# Reading a Binder Interface on a DUF4145 Domain

The target surface covered by this binder is a mixed one. Its middle is made of strands, where exposed leucines sit among arginines and glutamates. To one side lies a loop rich in proline and charge, and two helices add a few small or polar contacts. The target is a DUF4145 domain-containing protein from Streptomyces, and the binder is a 70-residue helical minibinder. All structures and binding outcomes below were computed; none was measured in a laboratory.

Target sequence: MLIARSAQEAHLYMDLRACACGAAGFDRQHRLEERNGALVSVYEGVCPACGTTRVFEFTLSDDRPPEPPAFGGAEPSRVLDPGEFLWVADQVSTESGLRLLSAPLAEHRAIGAATAYAIAALEEVAKFLPEHADRVPEDRFTSRLGQEMYAKDPTRFTRQDITAALELKRRIAAGTRQFGTQQG

Starting binder sequence: MSEPSPFDRFYKDDKKLFIDYLRRYGFSREEAERIWDDFLRFLGPDPKDRAEFVRSFRRYARAKIRRRRR

Folding the sequences together gives this model.
């Protein structure tokens, strides 16, 4: 049974799972259903490429969901691995950088949101570090994408590199806020 | 000034109804507001279907009411 800590976690999980036909993404509707006295999040839609119905169901976590862009509380994800979170942080960071180069003032609010999302994803990677360990254990990489990310550069999953990445992103976020508030 | 999100009015009106509903079942305003925030964070920012939103709204509230009564 899939357990979602938040809507953001559920959406990322689904976005990283291609249709059997190979197509990424699908338009989906979300509803809550009651089953045996418990609530289940149901996402249902149709693959735009092949027309197959796609359904994902999540048990809601008992913990309170965090304010977006955070994915969950202190405990690591039960449905996504650290490589998947690092991958999405990279994707969002790359897109943000390209937009900032082309239209820096006009894009500040969107870039701030994207940077906050990347920080949230990096914070999820950090949750996979055992308390006194220097690196995320290899057995935490359970997805094909996550295993590819680990194999590409295992040093990115060390305490030192995760800490450095977070520190850099937080400086960017602070700079973006200062620049954006000058217009207020 | 930034313009309000197109969803601000939608959620604001529904929040009042949700709070009032839970208050009738003994929840404090503070408790009801916390439960509303949790509902939105589980549902996410996709209220394309008003009827499904309202059904989810009621299901979530009823689950909290049942849990309180046990």
């Amino acid at each position: 049974m899939l357990i979602a800590r938040s809507a953001q976690e559920a959406h990322l999980y689904m976005d990283l799972r291609a249709c059997a036909c190979g197509a990424a993404g699908f338009d989906r509707q979300h509803r809550l259903e009651e089953r045996n006295g418990a609530l289940v999040s149901v996402y249902e839609g149709v693959c735009p490429a092949c027309g197959t119905t796609r359904v994902f169901e999540f048990t809601l976590s008992d913990d309170r969901p965090p304010e977006p862009p955070a994915f969950g509380g202190a405990e690591p994800s039960r449905v996504l691995d650290p490589g998947e979170f690092l991958w999405v942080a990279d994707q969002v960071s790359t897109e943000s950088g390209l937009r900032l180069l082309s239209a820096p003032l006009a894009e500040h609010r969107a870039i701030g949101a994207a940077t906050a999302y990347a920080i949230a994803a990096l914070e999820e990677v950090a949750k996979f570090l055992p308390e006194h360990a220097d690196r995320v254990p290899e057995d935490r990489f359970t997805s094909r994408l996550g295993q590819e990310m680990y194999a590409k550069d295992p040093t990115r999953f060390t305490r030192q590199d995760i800490t450095a990445a977070l520190e850099l992103k937080r400086r960017i976020a602070a700079g973006t806020r200062q620049f954006g508030t000058q217009q207020g | 000034m930034s313009e309000p999100s197109p969803f601000d009015r939608f959620y604001k009106d529904d929040k009042k109804l949700f709070i009032d509903y839970l208050r009738r079942y003994g929840f404090s305003r503070e408790e009801a507001e916390r439960i509303w925030d949790d509902f939105l964070r589980f549902l996410g920012p996709d209220p394309k279907d008003r009827a499904e939103f309202v059904r989810s709204f009621r299901r979530y509230a009823r689950a909290k009411i049942r849990r309180r009564r046990r």

In the starting design, two binder helices did most of the work. On helix 2, the binder's Phe42 touched the target's Ser6, Leu60 and Pro65, while its Phe39 sat against Leu32. The binder's Asp38 formed a salt bridge with the target's Arg64, and the backbone of its Leu43 hydrogen-bonded to His30. On helix 3, the binder's Tyr60 lay against the target's Leu32 and Leu39, the side chain of its Ser56 hydrogen-bonded to the backbone of Leu32, and its Arg66 formed a salt bridge with Glu34. This design was the first baseline.

## Helix 2 and the proline-rich loop

Under F42I, predicted affinity for the target went up, and the variant became the new baseline. Position 42 sits on helix 2, facing the target's Leu60 and Pro65. Isoleucine kept both contacts but lost the one to Ser6. Elsewhere, the binder's Arg41 lost its backbone hydrogen bond with Ala7 and its contact with Pro66, while the binder's Arg67 gained a salt bridge with Asp62. That new pairing of opposite charges may have helped, though the contacts alone do not settle the matter.

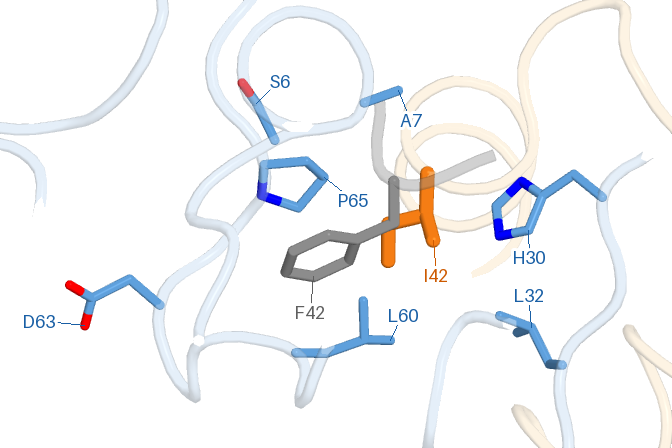
Close-up of F42I, with the old side chain in gray, the new one in orange and the target's residues, including Ser6, Leu60 and Pro65, in blue. The close-ups each come from a single predicted structure, whose polar contacts are dashed; a bond that most other predictions lack is treated as absent in the text.

L43R/D46T/R66W vs. the baseline: predicted to be much weaker, so the baseline stayed. The binder's Leu43 had lain against the target's His30, its Asp46 in the loop between helices had made no steady contact, and its Arg66 had paired with Glu34. The model found no reliable placement for the variant, so its new contacts cannot be read. One plausible cost is the shift toward positive charge at 43 and 46, near the target's Arg28 and Arg31.

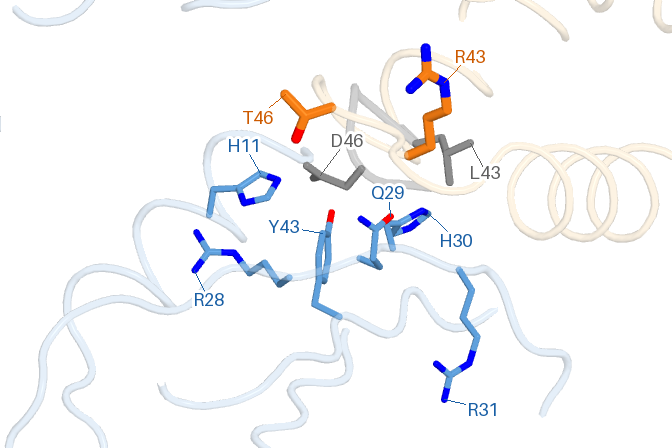
Close-up of L43R and D46T near the target's Arg28, His30 and Arg31.

## Helix 3 beside Leu39, helix 2 beside Arg64

Carrying P47E/A63Q/R66A, the complex with the target appeared far less stable in the model than the baseline, which was kept. The binder's Pro47 had made no steady contact, but its Ala63 had rested on the target's Leu39 and its Arg66 had bridged to Glu34. No dependable pose emerged. Glutamine is larger and more polar than alanine, which may have suited Leu39 poorly, but the three changes came together and cannot be separated.

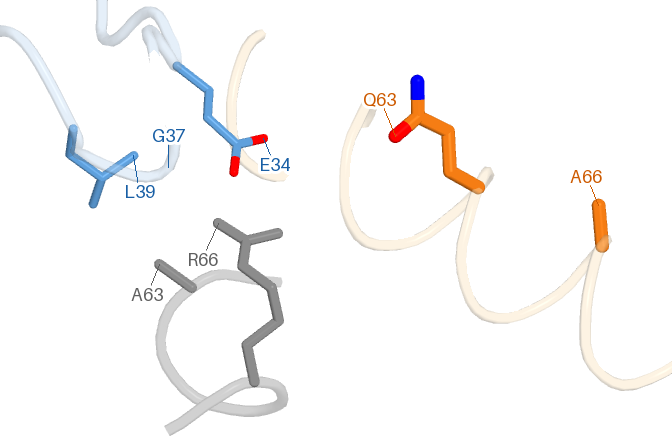
Close-up of A63Q and R66A, laid onto the earlier design's pose, near the target's Glu34 and Leu39.

Per the model, binding after D38W/L43V/E52D, relative to the baseline, moved sharply downward, and the baseline carried on. On helix 2, the binder's Asp38 had paired with the target's Arg64 and Leu43 had met His30; on helix 3, Glu52 had sat against Arg31. The variant's position on the target could not be trusted. Tryptophan has no charge with which to replace aspartate's salt bridge to Arg64, a likely loss, though not one this variant isolates.

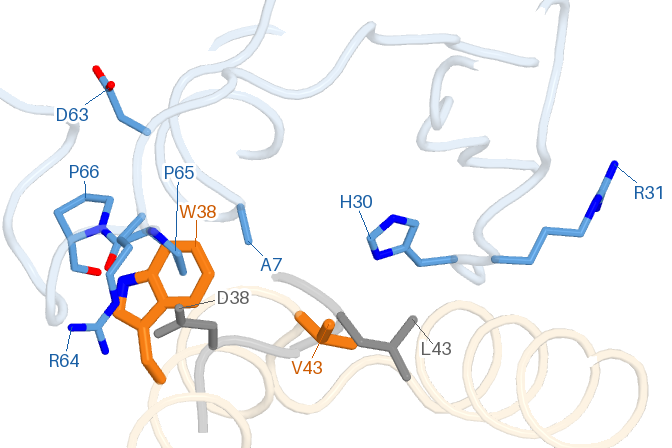
Close-up of D38W and L43V, laid onto the earlier design's pose, near the target's His30, Arg64 and Pro65.

## Helix 3 across the central strands

The D46P/E52D/S56R variant, set against the baseline, was predicted to be a far weaker binder of the target and was dropped. The binder's Ser56 sits on helix 3, where its small side chain had touched the target's Leu32 and hydrogen-bonded to that residue's backbone. Glu52 had contacted Arg31, and Asp46 had no steady partner. With the new pose unresolved, the best inference is that a long, charged arginine was too large for serine's place.

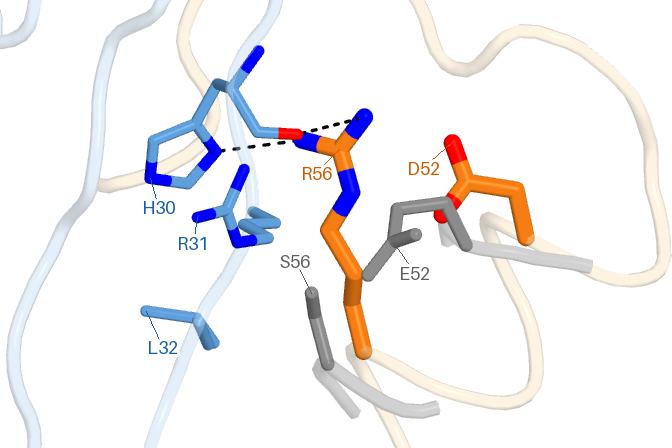
Close-up of S56R and E52D near the target's His30, Arg31 and Leu32.

If I had to sum up the predicted effect of R34S/Y60R/A63L in a word, it would be "worse", and by a wide margin; the baseline was unchanged. The binder's Arg34 had lain along the target's Arg64 despite their like charges. Its Tyr60 had covered Leu32 and Leu39, and its Ala63 had also met Leu39. The model could not place the variant with any assurance. Swapping an aromatic ring for a charged chain against two leucines is a plausible cause.

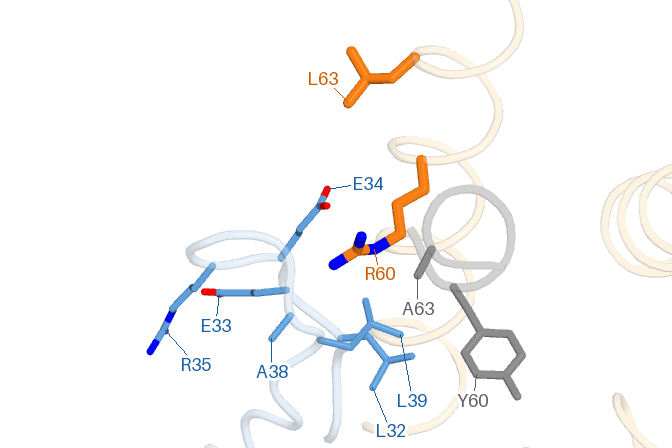
Close-up of Y60R and A63L, laid onto the earlier design's pose, near the target's Leu32, Glu34 and Leu39.

Under R41V/D46T/Y60E, predicted affinity for the target went down steeply, so the baseline held. The binder's Arg41, on helix 2, had reached along the target's Pro65 and Glu67; Asp46 was still without a steady contact; Tyr60 had covered Leu32 and Leu39. Again the computed pose was too uncertain to interpret. Glutamate at 60 would set a negative charge against those leucines, close to the target's own glutamates, which may explain part of the fall.

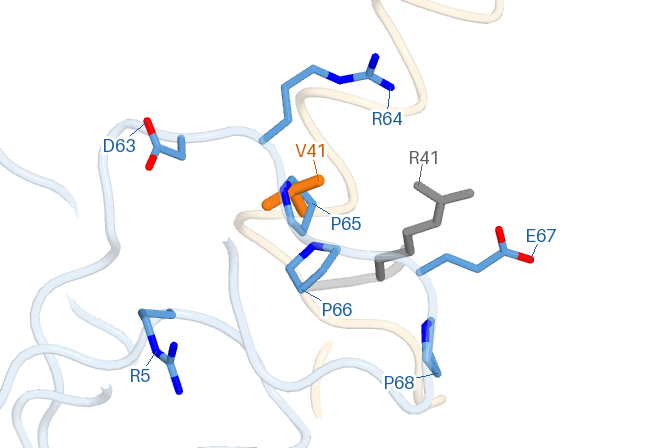
Close-up of R41V, laid onto the earlier design's pose, near the target's Arg64, Pro65 and Glu67.

Y60I vs. the baseline: much weaker, by prediction, and not carried forward. This single change tested the position by itself. Tyrosine had lain across the target's Leu32 and Leu39; isoleucine is also greasy, yet the model no longer gave a credible pose. Greasiness alone therefore seems insufficient here, and the aromatic ring itself probably matters.

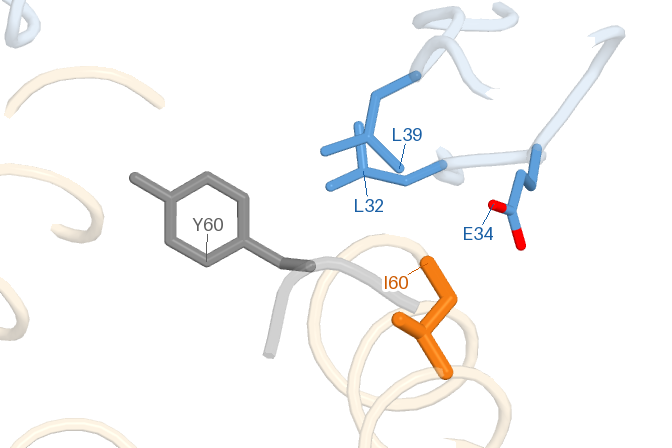
Close-up of Y60I, laid onto the earlier design's pose, near the target's Leu32, Glu34 and Leu39.

Carrying S56Y, the complex with the target appeared far less stable in the model than the baseline, which again remained in place. This too was a single change. The binder's serine had been hydrogen-bonded through its side chain to the backbone of the target's Leu32. No trustworthy arrangement was found with tyrosine. Tyrosine also has a hydroxyl, so polarity is not the main difference; its much greater size is the likelier problem.

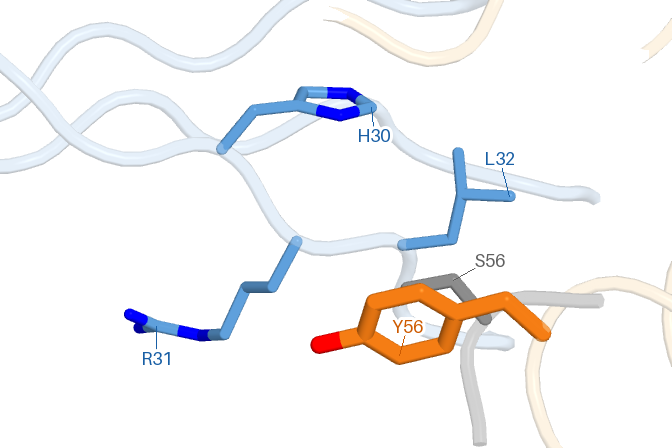
Close-up of S56Y near the target's His30, Arg31 and Leu32.

## The connecting loop and the charged rim

Per the model, binding after K48L/R59K/R66L, relative to the baseline, moved upward, and this variant became the new baseline. The binder's Lys59 kept arginine's side-chain hydrogen bond to the backbone of the target's Leu32 and added a salt bridge with Glu33. Leu66 gave up the bridge to Glu34, and Leu48 traded a contact with Gln29 for a light brush against His30. In the loop, the binder's Pro45 met the target's His11, while Asp46 paired with Arg28 and touched Tyr43. The binder's Leu43 no longer lay against His30 but kept its backbone hydrogen bond. The added salt bridges may have outweighed the lost one; no single change can be credited.

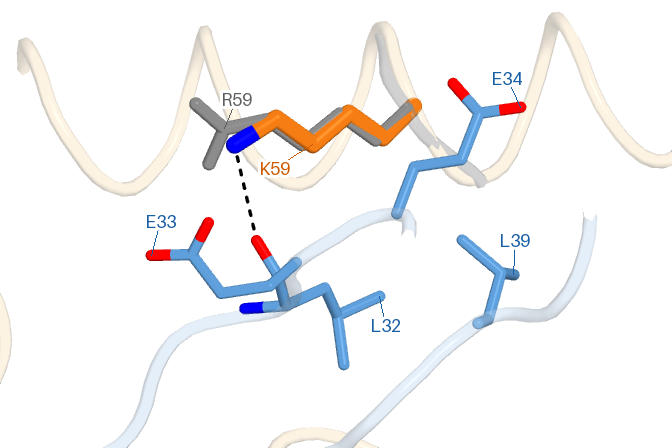
Close-up of R59K near the target's Leu32, Glu33 and Glu34.

The R34P/F39M/R41Y variant, set against the baseline, was predicted to be a weaker binder of the target, and the baseline stayed. On helix 2, Pro34 only grazed the target's Arg64, and Met39 lost the steady contact that phenylalanine had made with Leu32. Tyr41 still covered Pro65 and Glu67 and added Pro68, while the binder's Leu43 moved onto Leu32. These gains did not make up the difference, perhaps because the aromatic contact at 39 was gone.

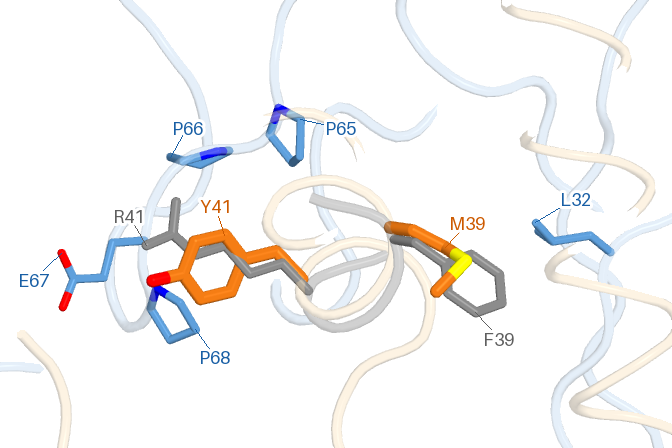
Close-up of R41Y and F39M near the target's Leu32, Pro65, Glu67 and Pro68.

If I had to sum up the predicted effect of F39E/E52R/R67K in a word, it would be "worse", again by a large margin, and the baseline did not change. The binder's Phe39 had met the target's Leu32, its Glu52 had met Arg31, and its Arg67 had paired with Asp62. The variant's binding mode was left undetermined. A charged glutamate is a poor substitute for phenylalanine against leucine, though the other two changes may have contributed.

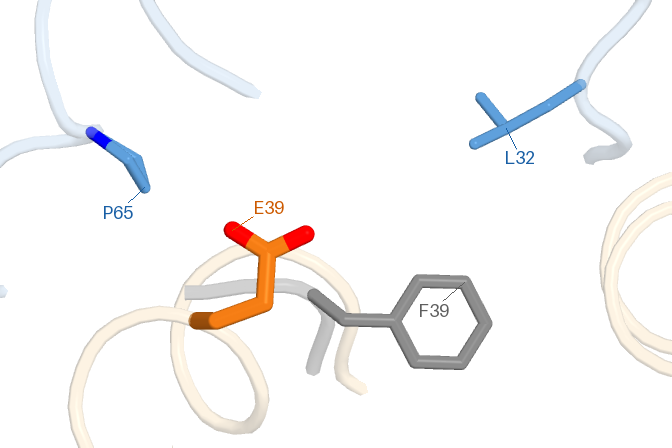
Close-up of F39E, laid onto the earlier design's pose, near the target's Leu32 and Pro65.

## Helix 2 and its neighbors, revisited

Under R34E/I42W/P45E, predicted affinity for the target held steady, so the baseline was not replaced. The binder's Glu34 formed a salt bridge with the target's Arg64, where arginine had faced a like charge. Trp42 kept Leu60 and Pro65 and also reached Ala4, Arg5 and Ser6. The side chain of the binder's Arg41 hydrogen-bonded to the backbone of Pro65, and Asp46 touched His11 and His30. Against this, Glu45 lost proline's contact with His11. The contacts do not show why so many gains brought no net improvement.

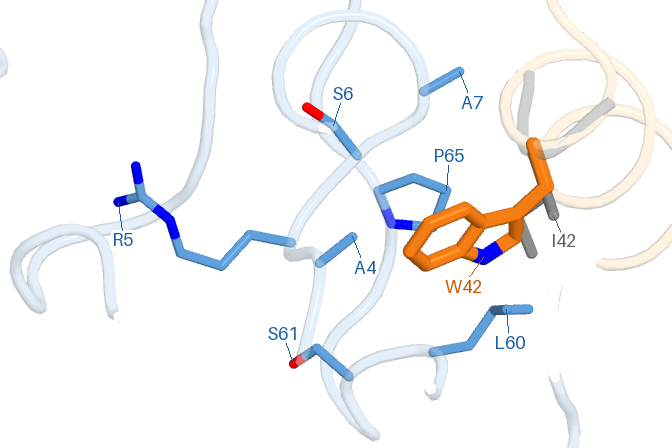
Close-up of I42W near the target's Ala4, Arg5, Ser6, Leu60 and Pro65.

I42P/L48M/Y60Q vs. the baseline: much weaker in the prediction, and set aside. The binder's Ile42 had rested on the target's Leu60 and Pro65, Leu48 had brushed His30, and Tyr60 had covered Leu32 and Leu39. No firm pose came out. Glutamine lacks tyrosine's aromatic ring, a loss consistent with the earlier changes at 60, although proline within helix 2 could also have done harm.

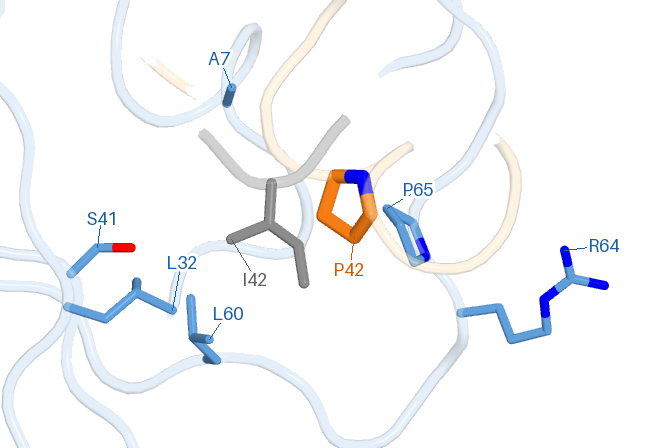
Close-up of I42P, laid onto the earlier design's pose, near the target's Leu60, Arg64 and Pro65.

Carrying L43F, the complex with the target appeared less stable in the model than the baseline, which was retained. Phenylalanine kept the backbone hydrogen bond to the target's His30 and even lay against that residue, while the binder's Arg41 reached Pro68. However, the binder's Lys59 lost its packing against Glu33, and its Arg67 lost the salt bridge with Asp62. The lost charge pairing may have cost more than the larger ring gained.

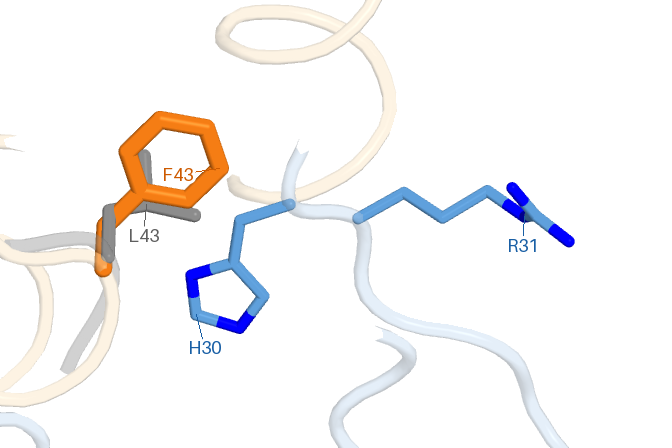
Close-up of L43F near the target's His30 and Arg31.

Per the model, binding after P47I/L48R/R62A, relative to the baseline, moved downward, and the baseline stood. The side chain of the binder's Arg48 hydrogen-bonded to the backbone of the target's Arg28 and touched Gln29. Ile47 lost proline's light contacts with residues 28 to 30 of the target. On helix 3, Ala62 could not keep arginine's salt bridge with Glu34, and Lys59 lost its packing against Glu33. The missing bridge at 62 is a reasonable suspect.

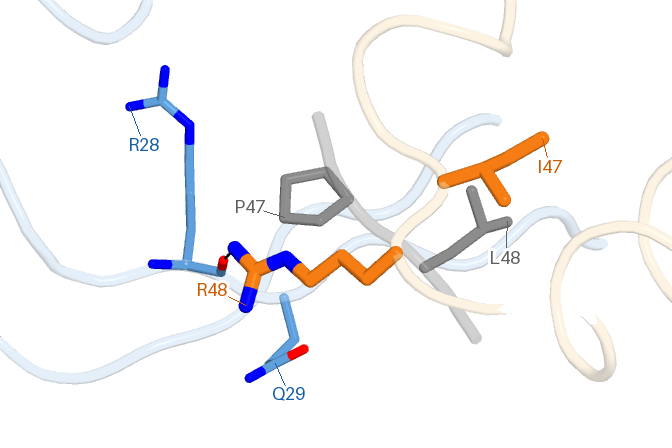
Close-up of L48R and P47I, with the old binder laid onto the new pose, near the target's Arg28 and Gln29.

The F39D/L43Y/P45Y variant, set against the baseline, was predicted to be a far weaker binder of the target and went no further. The binder's Phe39 had covered the target's Leu32, the backbone of Leu43 had bonded to His30, and Pro45 had met His11. The new complex could not be modelled with confidence. As with glutamate at 39, a negative charge facing leucine is a likely cost, but not an isolated one.

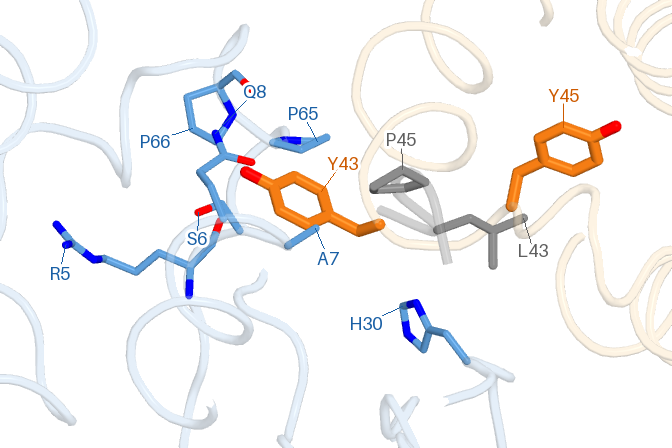
Close-up of L43Y and P45Y, laid onto the earlier design's pose, near the target's Ala7, His30 and Pro65.

If I had to sum up the predicted effect of I42W/A63V/L66R in a word, it would be "better", and the variant became the baseline. The binder's Trp42 again spanned the target's Ala4, Arg5, Ser6, Leu60 and Pro65, and the side chain of Arg41 hydrogen-bonded to the backbone of Pro65. On helix 3, Val63 kept Leu39 and added Glu34, with which Arg66 restored a salt bridge. Broader nonpolar contact and the regained charge pair may have worked together; the three changes were not tested apart.

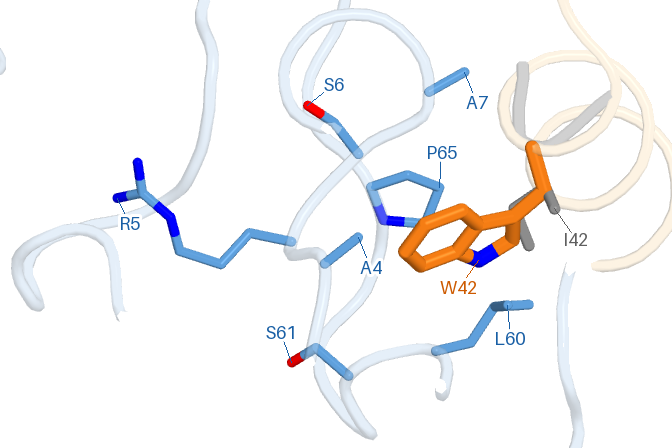
Close-up of I42W near the target's Ala4, Arg5, Ser6, Leu60 and Pro65.

## The finished interface

That last variant was the best overall, and it was predicted to bind far more strongly than the starting design. It differed from the start at four positions: Trp42, Leu48, Lys59 and Val63. Arg66 was back to its original identity.

Final binder sequence: MSEPSPFDRFYKDDKKLFIDYLRRYGFSREEAERIWDDFLRWLGPDPLDRAEFVRSFRKYARVKIRRRRR

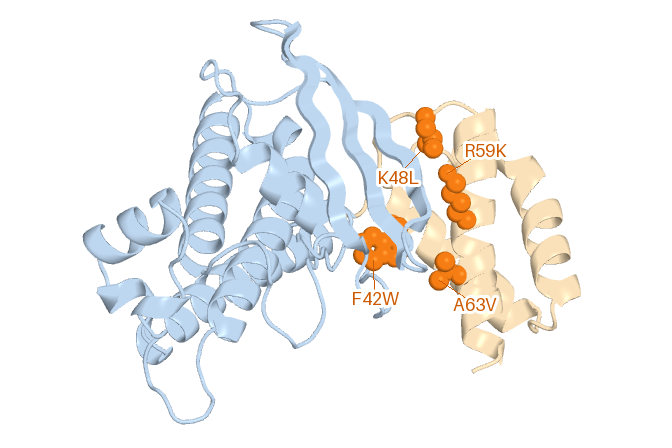
The whole final complex, with the target in pale blue, the binder in pale orange and the side chains that differ from the start as orange spheres.

## What this target wants from a binder

The predictions favor an aromatic, nonpolar center. Binder position 60 gave the clearest lesson: keep tyrosine over the target's Leu32 and Leu39, since isoleucine failed by itself and charged or amide side chains failed in combinations. Phenylalanine at 39 also looks worth keeping against Leu32, though its replacements were never tested alone. Position 42 wants a nonpolar side chain for Leu60 and Pro65: isoleucine improved on phenylalanine, while tryptophan reached further but was neutral in one combination and favorable in another.

Size matters nearby. Position 56 favors small serine, as tyrosine there was strongly unfavorable by itself. At 63, valine appeared in a successful combination, whereas leucine and glutamine appeared in failed ones. Leucine is the safest choice at 43, where even phenylalanine was predicted to weaken binding.

Around this center, the predictions favor matched charges: the binder's Asp38 with the target's Arg64, Asp46 with Arg28, Lys59 with Glu33, Arg62 and Arg66 with Glu34, and Arg67 with Asp62. These pairs are not all equally necessary, since one improved variant lacked the bridge at 66. What to avoid is charge against the leucines, bulk at 56 and, more tentatively, proline within helix 2.